Target, archease from bacteria: MSFEFVEDVTSDLAFVARGPTPDAVFRAAGEALLAATLEEPEALREEVRRDLALAEPDLELLLLHYLNELVYLRDAESLLLRADRLDVAAGADARLAAELVGERIDRTRHRLLAEVKAATAHGLHVGRADDGWEARVTLDV

Starting binder, a nanobody (VHH): QVQLVESGGGLVQAGGSLRLSCAASGFTYDILVMAWYRQAPGKEREWVAAIWASDGSTKYADSVKGRFTISRDNAKNTVYLQMNSLKPEDTAVYYCYVIDDAEYWGQGTQVTVSA

Backbone model:
Amino acid sequence: MSFEFVEDVTSDLAFVARGPTPDAVFRAAGEALLAATLEEPEALREEVRRDLALAEPDLELLLLHYLNELVYLRDAESLLLRADRLDVAAGADARLAAELVGERIDRTRHRLLAEVKAATAHGLHVGRADDGWEARVTLDV
Amino acid sequence: QVQLVESGGGLVQAGGSLRLSCAASGFTYDILVMAWYRQAPGKEREWVAAIWASDGSTKYADSVKGRFTISRDNAKNTVYLQMNSLKPEDTAVYYCYVIDDAEYWGQGTQVTVSA
């Protein structure tokens, strides 16, 4: 799985996430959100855990609400989180179950980059690409 | 300024019907999705029904399929939820939800279904 930030015509921050499965793409999208927020996301400590379950009409709405739940937890609880476990299933609807891990923001250790206000629906896409999956997301910064 | 104005909630006996409406105005971009979500006391908010502006396609949560119908009046940017054969389990605050580039939530309307 991977992600890369791409140029966006609206001056917002956009990324493309890729992986062999929807699970991998959602995990990569969460990592992109962390990388947009925190200078050294690999140094994040695993001190706090949160469970999250979502069900949505499709994978695009599922990803949108997943990323915005991560933003909400940052805003409301001062938590920076990544997925420890992540399961995404697409059927009649789209479902996500995640065990999130991370820590409370610590201004003595964390250098915060952009303040991501939200993931947006602008150019939002989740679908098959080559022999895997791809998501395109624009973040409001 | 974006506004979502919900109406049609209330108290109804099991087996009854209600029709929710949400008038959407003030959007800068084309609306992509209109939907209804609901939240029962002590539970997480859940999607109920969605309609896509691109082709008018609809989806329903399994718990309401066959009983609820979502529809849209394109000329008025109004989305409706026709709720038939209501059950006590349908008791919740129902939220209008609309996406253009951003997502917007209504204030919610209470639906209470008594046995």
């Amino acid at each position: 799985m991977s992600f890369e930030f791409v140029e966006d015509v609206t001056s917002d921050l956009a990324f493309v996430a890729r992986g062999p499965t929807p699970d991998a793409v959602f995990r990569a999208a969460g990592e992109a959100l962390l990388a947009a927020t925190l200078e050294e996301p690999e140094a994040l400590r695993e001190e706090v855990r949160r469970d999250l379950a979502l069900a949505e009409p499709d994978l695009e709405l599922l990803l949108l609400h997943y990323l915005n739940e991560l933003v909400y937890l940052r805003d409301a609880e001062s938590l920076l989180l990544r997925a420890d476990r992540l399961d995404v299933a697409a059927g009649a609807d789209a479902r996500l179950a995640a065990e999130l891990v991370g820590e409370r923001i610590d201004r003595t250790r964390h250098r915060l980059l952009a303040e991501v206000k939200a993931a947006t629906a602008h150019g939002l896409h989740v679908g098959r690409a080559d022999d895997g999956w791809e998501a395109r997301v624009t973040l409001d910064v | 300024q974006v506004q979502l104005v919900e109406s049609g909630g209330g108290l109804v006996q099991a087996g009854g019907s209600l029709r929710l409406s949400c008038a959407a105005s003030g959007f800068t971009y084309d609306i992509l999705v209109m939907a209804w979500y609901r939240q029962a006391p002590g539970k997480e908010r859940e999607w109920v029904a969605a309609i896509w502006a691109s082709d008018g396609s609809t989806k329903y949560a399994d718990s309401v399929k066959g009983r609820f119908t979502i529809s849209r009046d394109n000329a008025k940017n109004t989305v409706y939820l026709q709720m038939n054969s209501l059950k006590p389990e349908d008791t919740a605050v129902y939220y209008c939800y609309v996406i253009d580039d951003a997502e917007y939530w209504g204030q919610g309307t209470q639906v209470t279904v008594s046995a």

The site on the target comprised helix residues L61, L64, H65 and N68, strand residues A55 and E56, and loop residues P57, D58, A92, D93 and T120 to H122. Numbering is sequential along each chain and follows no antibody scheme. All structures and binding outcomes were estimated computationally, and none was measured.

In the starting design, the binder's framework residues Y37 and W47 formed hydrogen bonds with target E56 and D93, respectively. W47 also joined A50, W52 and K59 of CDR2 around target P57. In CDR3, Y97 and E103 met the target helix, while D101 reached the loop carrying A121 and H122.

With D to V at position 101 in place, the target was predicted to be engaged far more weakly than by the starting design. The aspartate had formed a backbone-to-backbone hydrogen bond with target A121 and had both touched and hydrogen-bonded to H122. Valine kept the backbone bond and the contact but lost the bond to H122, and binder A50 lost touch with target P57. A small acidic side chain may suit the neighboring histidine better than a nonpolar one.

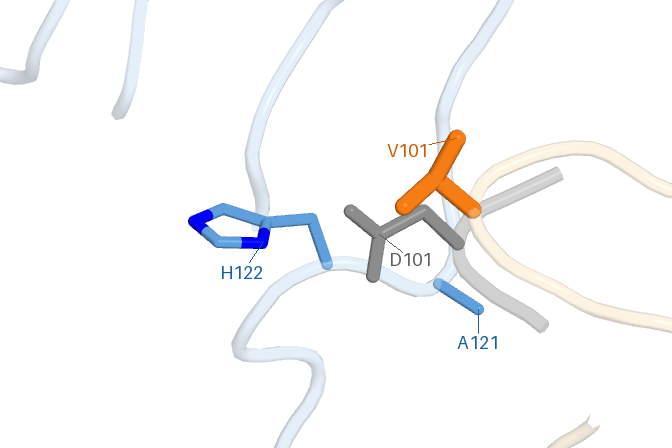
D to V at binder position 101 beside target A121 and H122, with the old side chain in gray, the new one in orange and target residues in blue. These views use one predicted model apiece and draw its polar contacts as dashes; the discussion ignores those that don't recur across predictions.

D to Y at position 101 sent predicted binding sharply down. The binder could no longer be placed reliably, so no new contacts could be assigned. Losing the charge and adding a large ring next to target H122 could each have contributed.

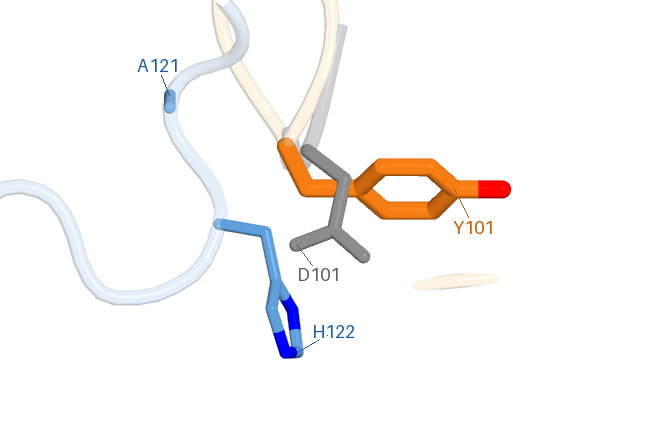
D to Y at position 101, laid onto the earlier pose near target A121 and H122.

According to the model, L to A at position 32 with Y to D at position 97 probably lowered affinity greatly. L32, in CDR1, had only grazed target A121, whereas Y97 had rested against target L61 and H65 and hydrogen-bonded to H65. The variant's position on the target was uncertain. Loss of the aromatic ring was a plausible cause, but neither mutation was tested alone.

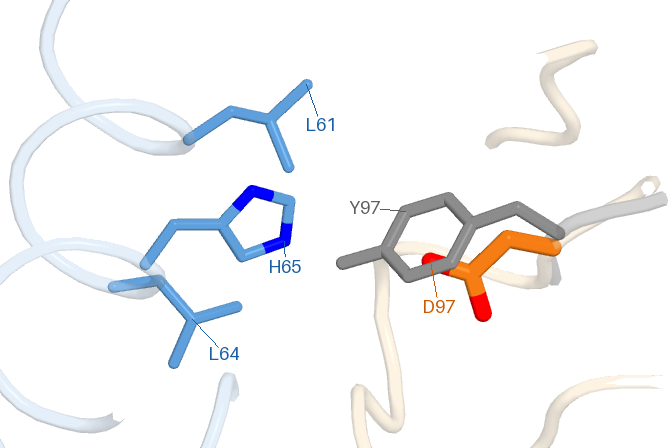
Y to D at position 97, superimposed on the earlier pose with target L61, L64 and H65.

For Y to I at position 97 with D to Y at position 101, modelled binding became much worse. I97 made no lasting contact with the target. Y101 kept the backbone bond to target A121, lay against T120 and H122, and gained a hydrogen bond to D12. However, the binder shifted, losing the bond from its W47 to target D93 and the contacts of its A50 with P57 and E103 with L64. The local gains apparently did not offset these losses.

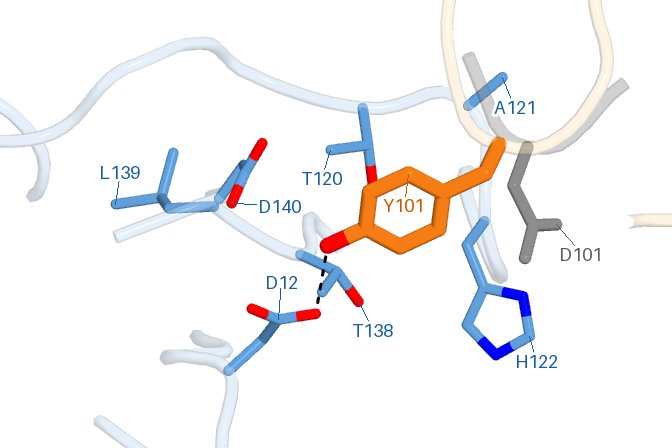
D to Y at position 101 among target residues including D12, T120, A121 and H122.

The predicted effect of D to G at position 101 with E to A at position 103 was strongly negative. E103 had lain against target L64 and hydrogen-bonded to H65 and N68. The variant, which had no dependable placement, lacked both carboxylates that had served as polar partners for the target's histidines.

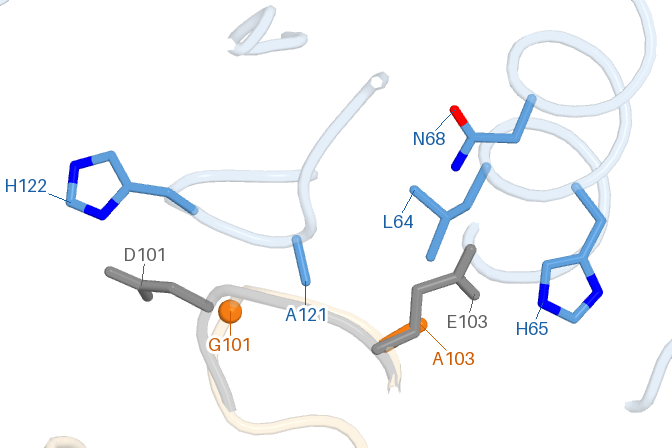
D to G at position 101 and E to A at position 103, laid onto the earlier pose with target L64, H65, N68, A121 and H122.

Computed engagement of the target waned steeply in the variant combining A to M at position 50 and E to H at position 103. No reliable binding arrangement emerged. Methionine added length where alanine had touched target P57, and histidine replaced an acid beside target H65 and N68. Either could have disturbed the fit.

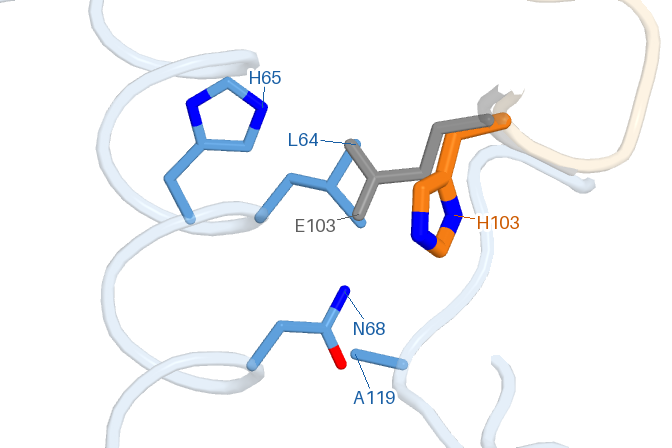
E to H at position 103, overlaid on the earlier pose near target L64, H65 and N68.

With A to M at position 50 and E to L at position 103, the target was expected to be held far less well than by the best design so far, still the starting one. Placement was again uncertain. Leucine might suit target L64, but its side chain cannot hydrogen-bond to H65 or N68. Its effect could not be separated from that of the methionine.

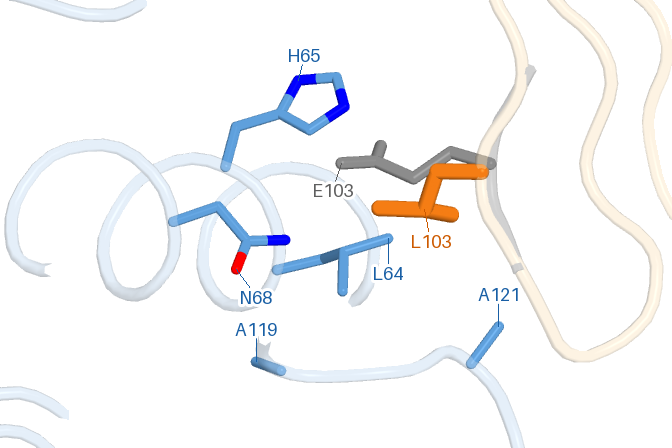
E to L at position 103, overlaid on the earlier pose near target L64, H65 and N68.

D to N at position 101 with E to H at position 103 brought predicted binding far down, leaving the complex poorly defined. Both new side chains could form hydrogen bonds, but neither was negatively charged. This suggested that polarity alone was insufficient at one or both positions.

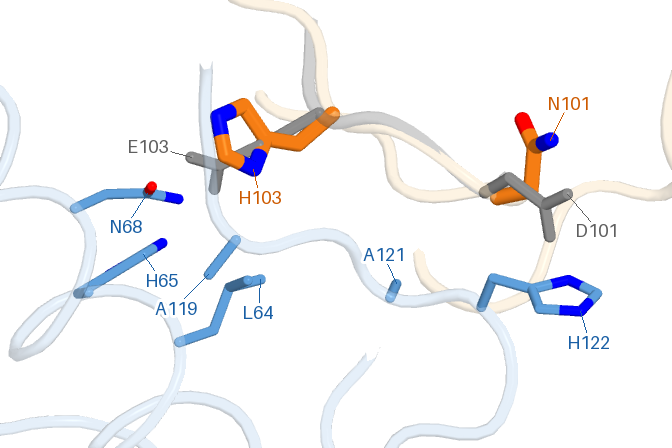
D to N at position 101 and E to H at position 103, superimposed on the earlier pose with target H65, N68, A121 and H122.

In the model, D to L at position 101 probably reduced affinity by a wide margin, and the binder's location was unresolved. Leucine resembles aspartate in shape but is nonpolar. Together with the valine and tyrosine results, this pointed to a preference for an acid beside target H122.

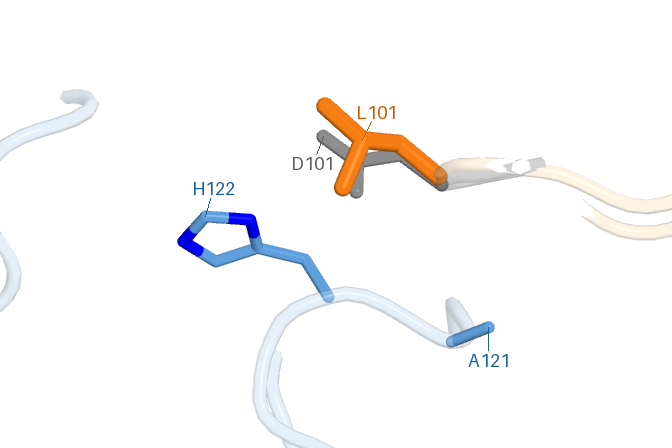
D to L at position 101, laid onto the earlier pose near target A121 and H122.

For A to M at position 50 alone, computed binding worsened greatly. Methionine kept the contact with target P57 and extended to L61. Elsewhere, binder W52 lost its contact with P57, and binder E103 lost its hydrogen bond to target N68. The long side chain may have crowded the space around the proline, at the expense of other contacts.

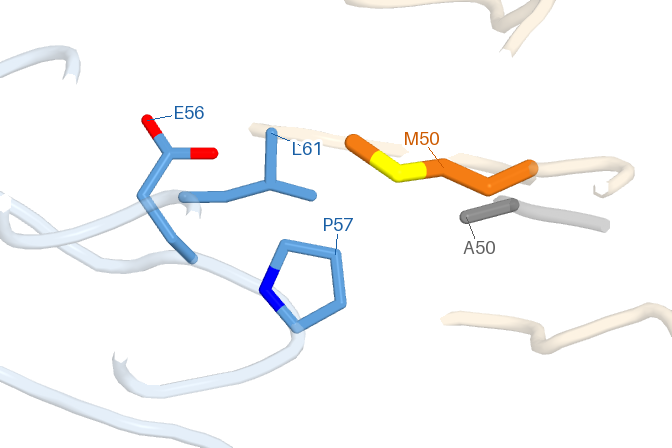
A to M at position 50 beside target E56, P57 and L61.

The modelled effect of L to G at position 32 with Y to S at position 97 was heavily negative, and the binder could not be positioned with confidence. Serine retained a hydroxyl but probably lacked the reach and surface that tyrosine had offered target L61 and H65. Glycine might also have loosened CDR1, so the cause was not isolated.

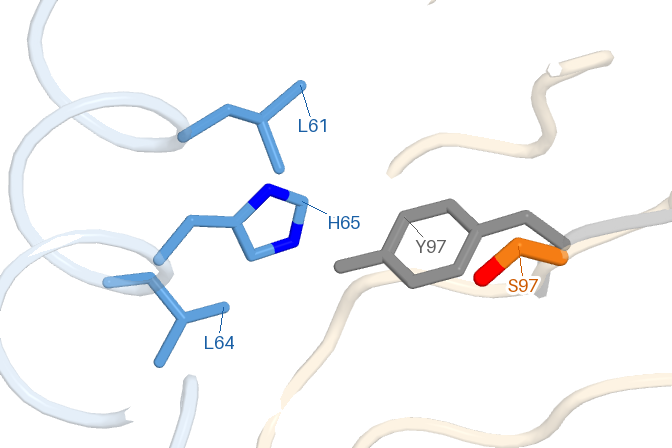
Y to S at position 97, overlaid on the earlier pose with target L61, L64 and H65.

Predicted engagement fell steeply with D to S at position 100, and no trustworthy complex was obtained. This CDR3 aspartate had only brushed target A121, so direct contacts did not explain the loss. It may have helped shape the turn that presents binder D101.

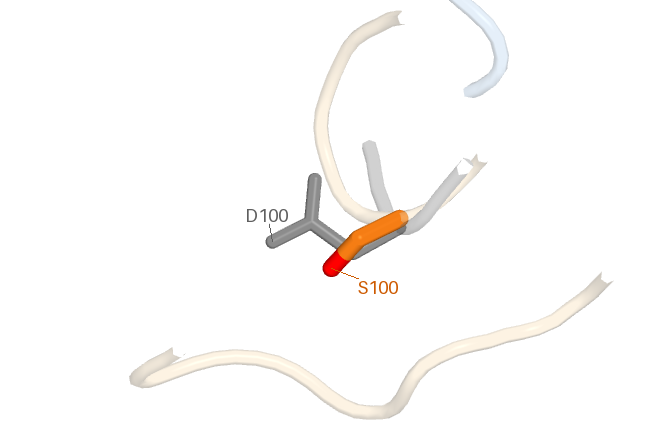
D to S at position 100, laid onto the earlier pose, with no target residue close enough to be drawn.

With E to N at position 103 in place, the target was predicted to be bound much more weakly, and the binding geometry was uncertain. Asparagine is shorter than glutamate and uncharged. This single mutation suggested that reach, charge or both mattered for bridging target H65 and N68.

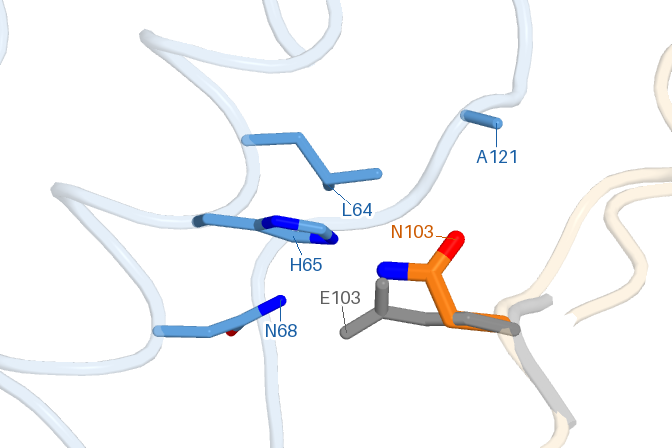
E to N at position 103, superimposed on the earlier pose near target L64, H65 and N68.

I to S at position 99 with E to L at position 103 drove expected binding well down. I99, in CDR3, had lightly touched target L61, L64 and A121, and serine kept only the faint contact with A121. L103 still rested on target L64 but made no hydrogen bonds to H65 or N68, and binder Y97 lost its own bond to H65. Nonpolar contact from position 103 apparently could not sustain the grip on the helix in this variant.

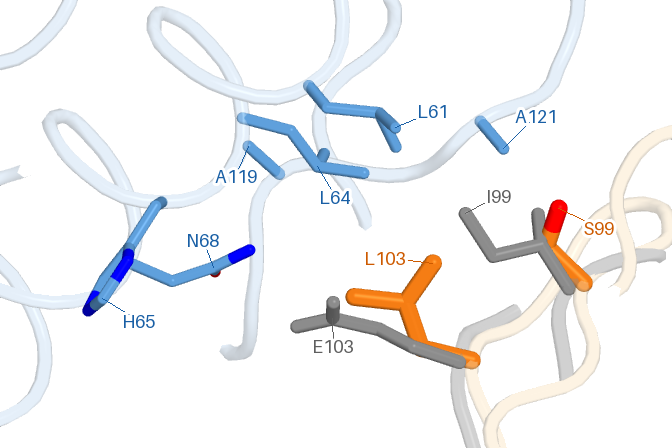
I to S at position 99 and E to L at position 103 beside target L61, L64, H65, N68 and A121.

According to the model, G to D at position 56 probably boosted affinity. Neither residue at this binder CDR2 position made persistent contact with the target, so the contacts did not explain the gain. An effect on loop conformation or overall charge was possible. The mutation was carried forward as the best design so far.

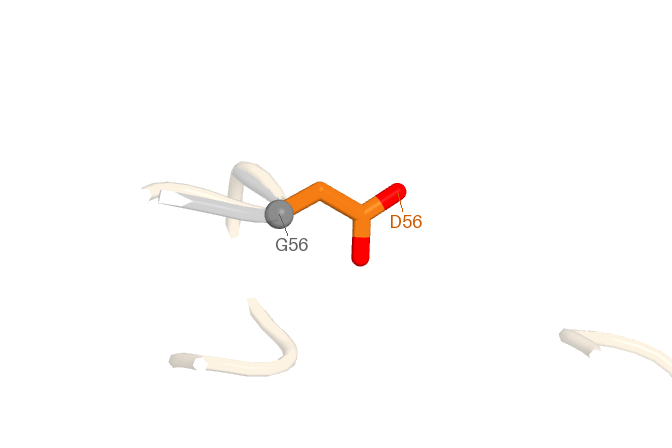
G to D at binder position 56, with no target residue near enough to be drawn.

For D to Y at position 100 with D to G at position 101, predicted binding became far worse than for the best design so far. Neither new residue stayed in contact with the target, and even the backbone bond to target A121 disappeared. The binder shifted, and its Y37 no longer lay against target E56, its W47 lost the bond to D93, and its A50 left P57. Altering the CDR3 tip thus appeared to unsettle distant parts of the interface.

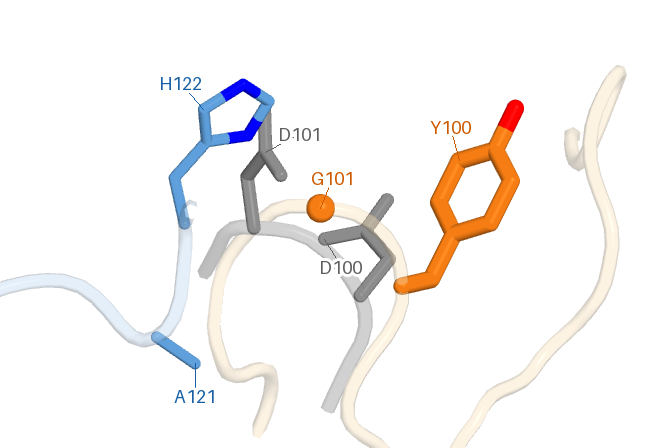
D to Y at position 100 and D to G at position 101 near target A121 and H122.

The computed effect of A to V at position 50 with I to L at position 99 was positive. Valine preserved the contact with target P57, while leucine settled against target L64 and A121, which isoleucine had only skimmed. Better nonpolar fit may explain the gain, although neither mutation was isolated. Binder D101 lost its hydrogen bond to target H122, so that bond alone was unlikely to explain the earlier sensitivity of position 101. Both mutations were carried forward alongside D56.

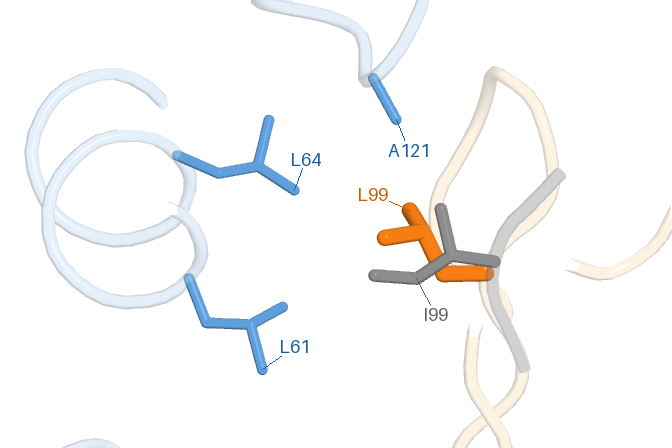
I to L at position 99 beside target L61, L64 and A121.

Modelled engagement dropped sharply with L to W at position 99, relative to the best design so far. Leucine had fitted against target L64 and A121, whereas the tryptophan variant had no reliable placement. The indole ring was probably too large for the space between the target's helix and loop.

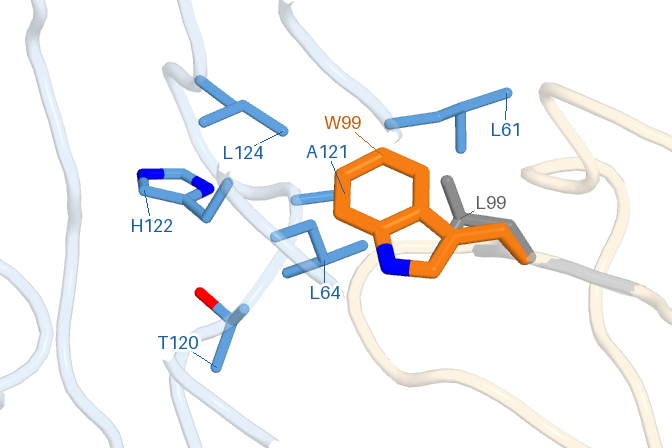
L to W at position 99, laid onto the earlier pose among target residues including L61, L64, A121 and H122.

The best design overall carried A to V at position 50, G to D at position 56 and I to L at position 99. Its interface was modelled with confidence, and it was predicted to bind better than the starting design.

Final binder: QVQLVESGGGLVQAGGSLRLSCAASGFTYDILVMAWYRQAPGKEREWVAVIWASDDSTKYADSVKGRFTISRDNAKNTVYLQMNSLKPEDTAVYYCYVLDDAEYWGQGTQVTVSA

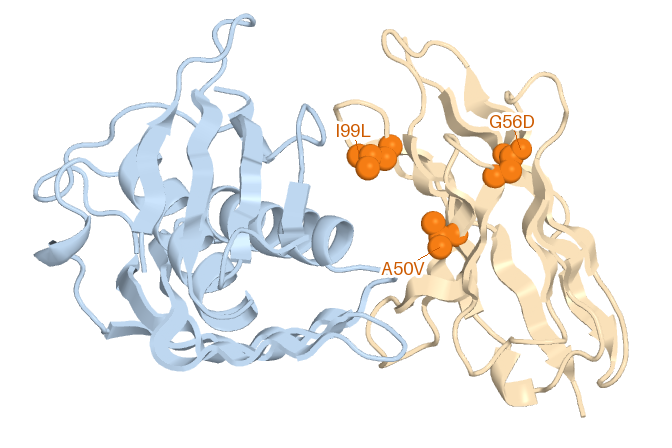
The whole final complex, with the target in pale blue, the binder in pale orange and side chains that differ from the start as orange spheres.

Overall, the predictions favored a binder that surrounded target P57 with W47, W52, K59 and a compact nonpolar residue at position 50. Hydrogen bonds ran from binder Y37 to target E56, from W47 to D93, and from K59 to the backbone of P57 and A92, although these binder residues were never varied. Against the target helix, the predictions favored glutamate at binder position 103 for H65 and N68, and tyrosine at position 97 for H65, the latter judged only from paired mutations. They also favored a medium-sized aliphatic residue such as leucine at position 99, between target L64 and A121. Aspartate was preferred at binder position 101, beside target A121 and H122, and at positions 56 and 100 despite little or no direct contact. The changes to avoid, by these predictions, were removing the acids at positions 100, 101 and 103, shrinking Y97, and introducing a long side chain at position 50 or a bulky ring at position 99.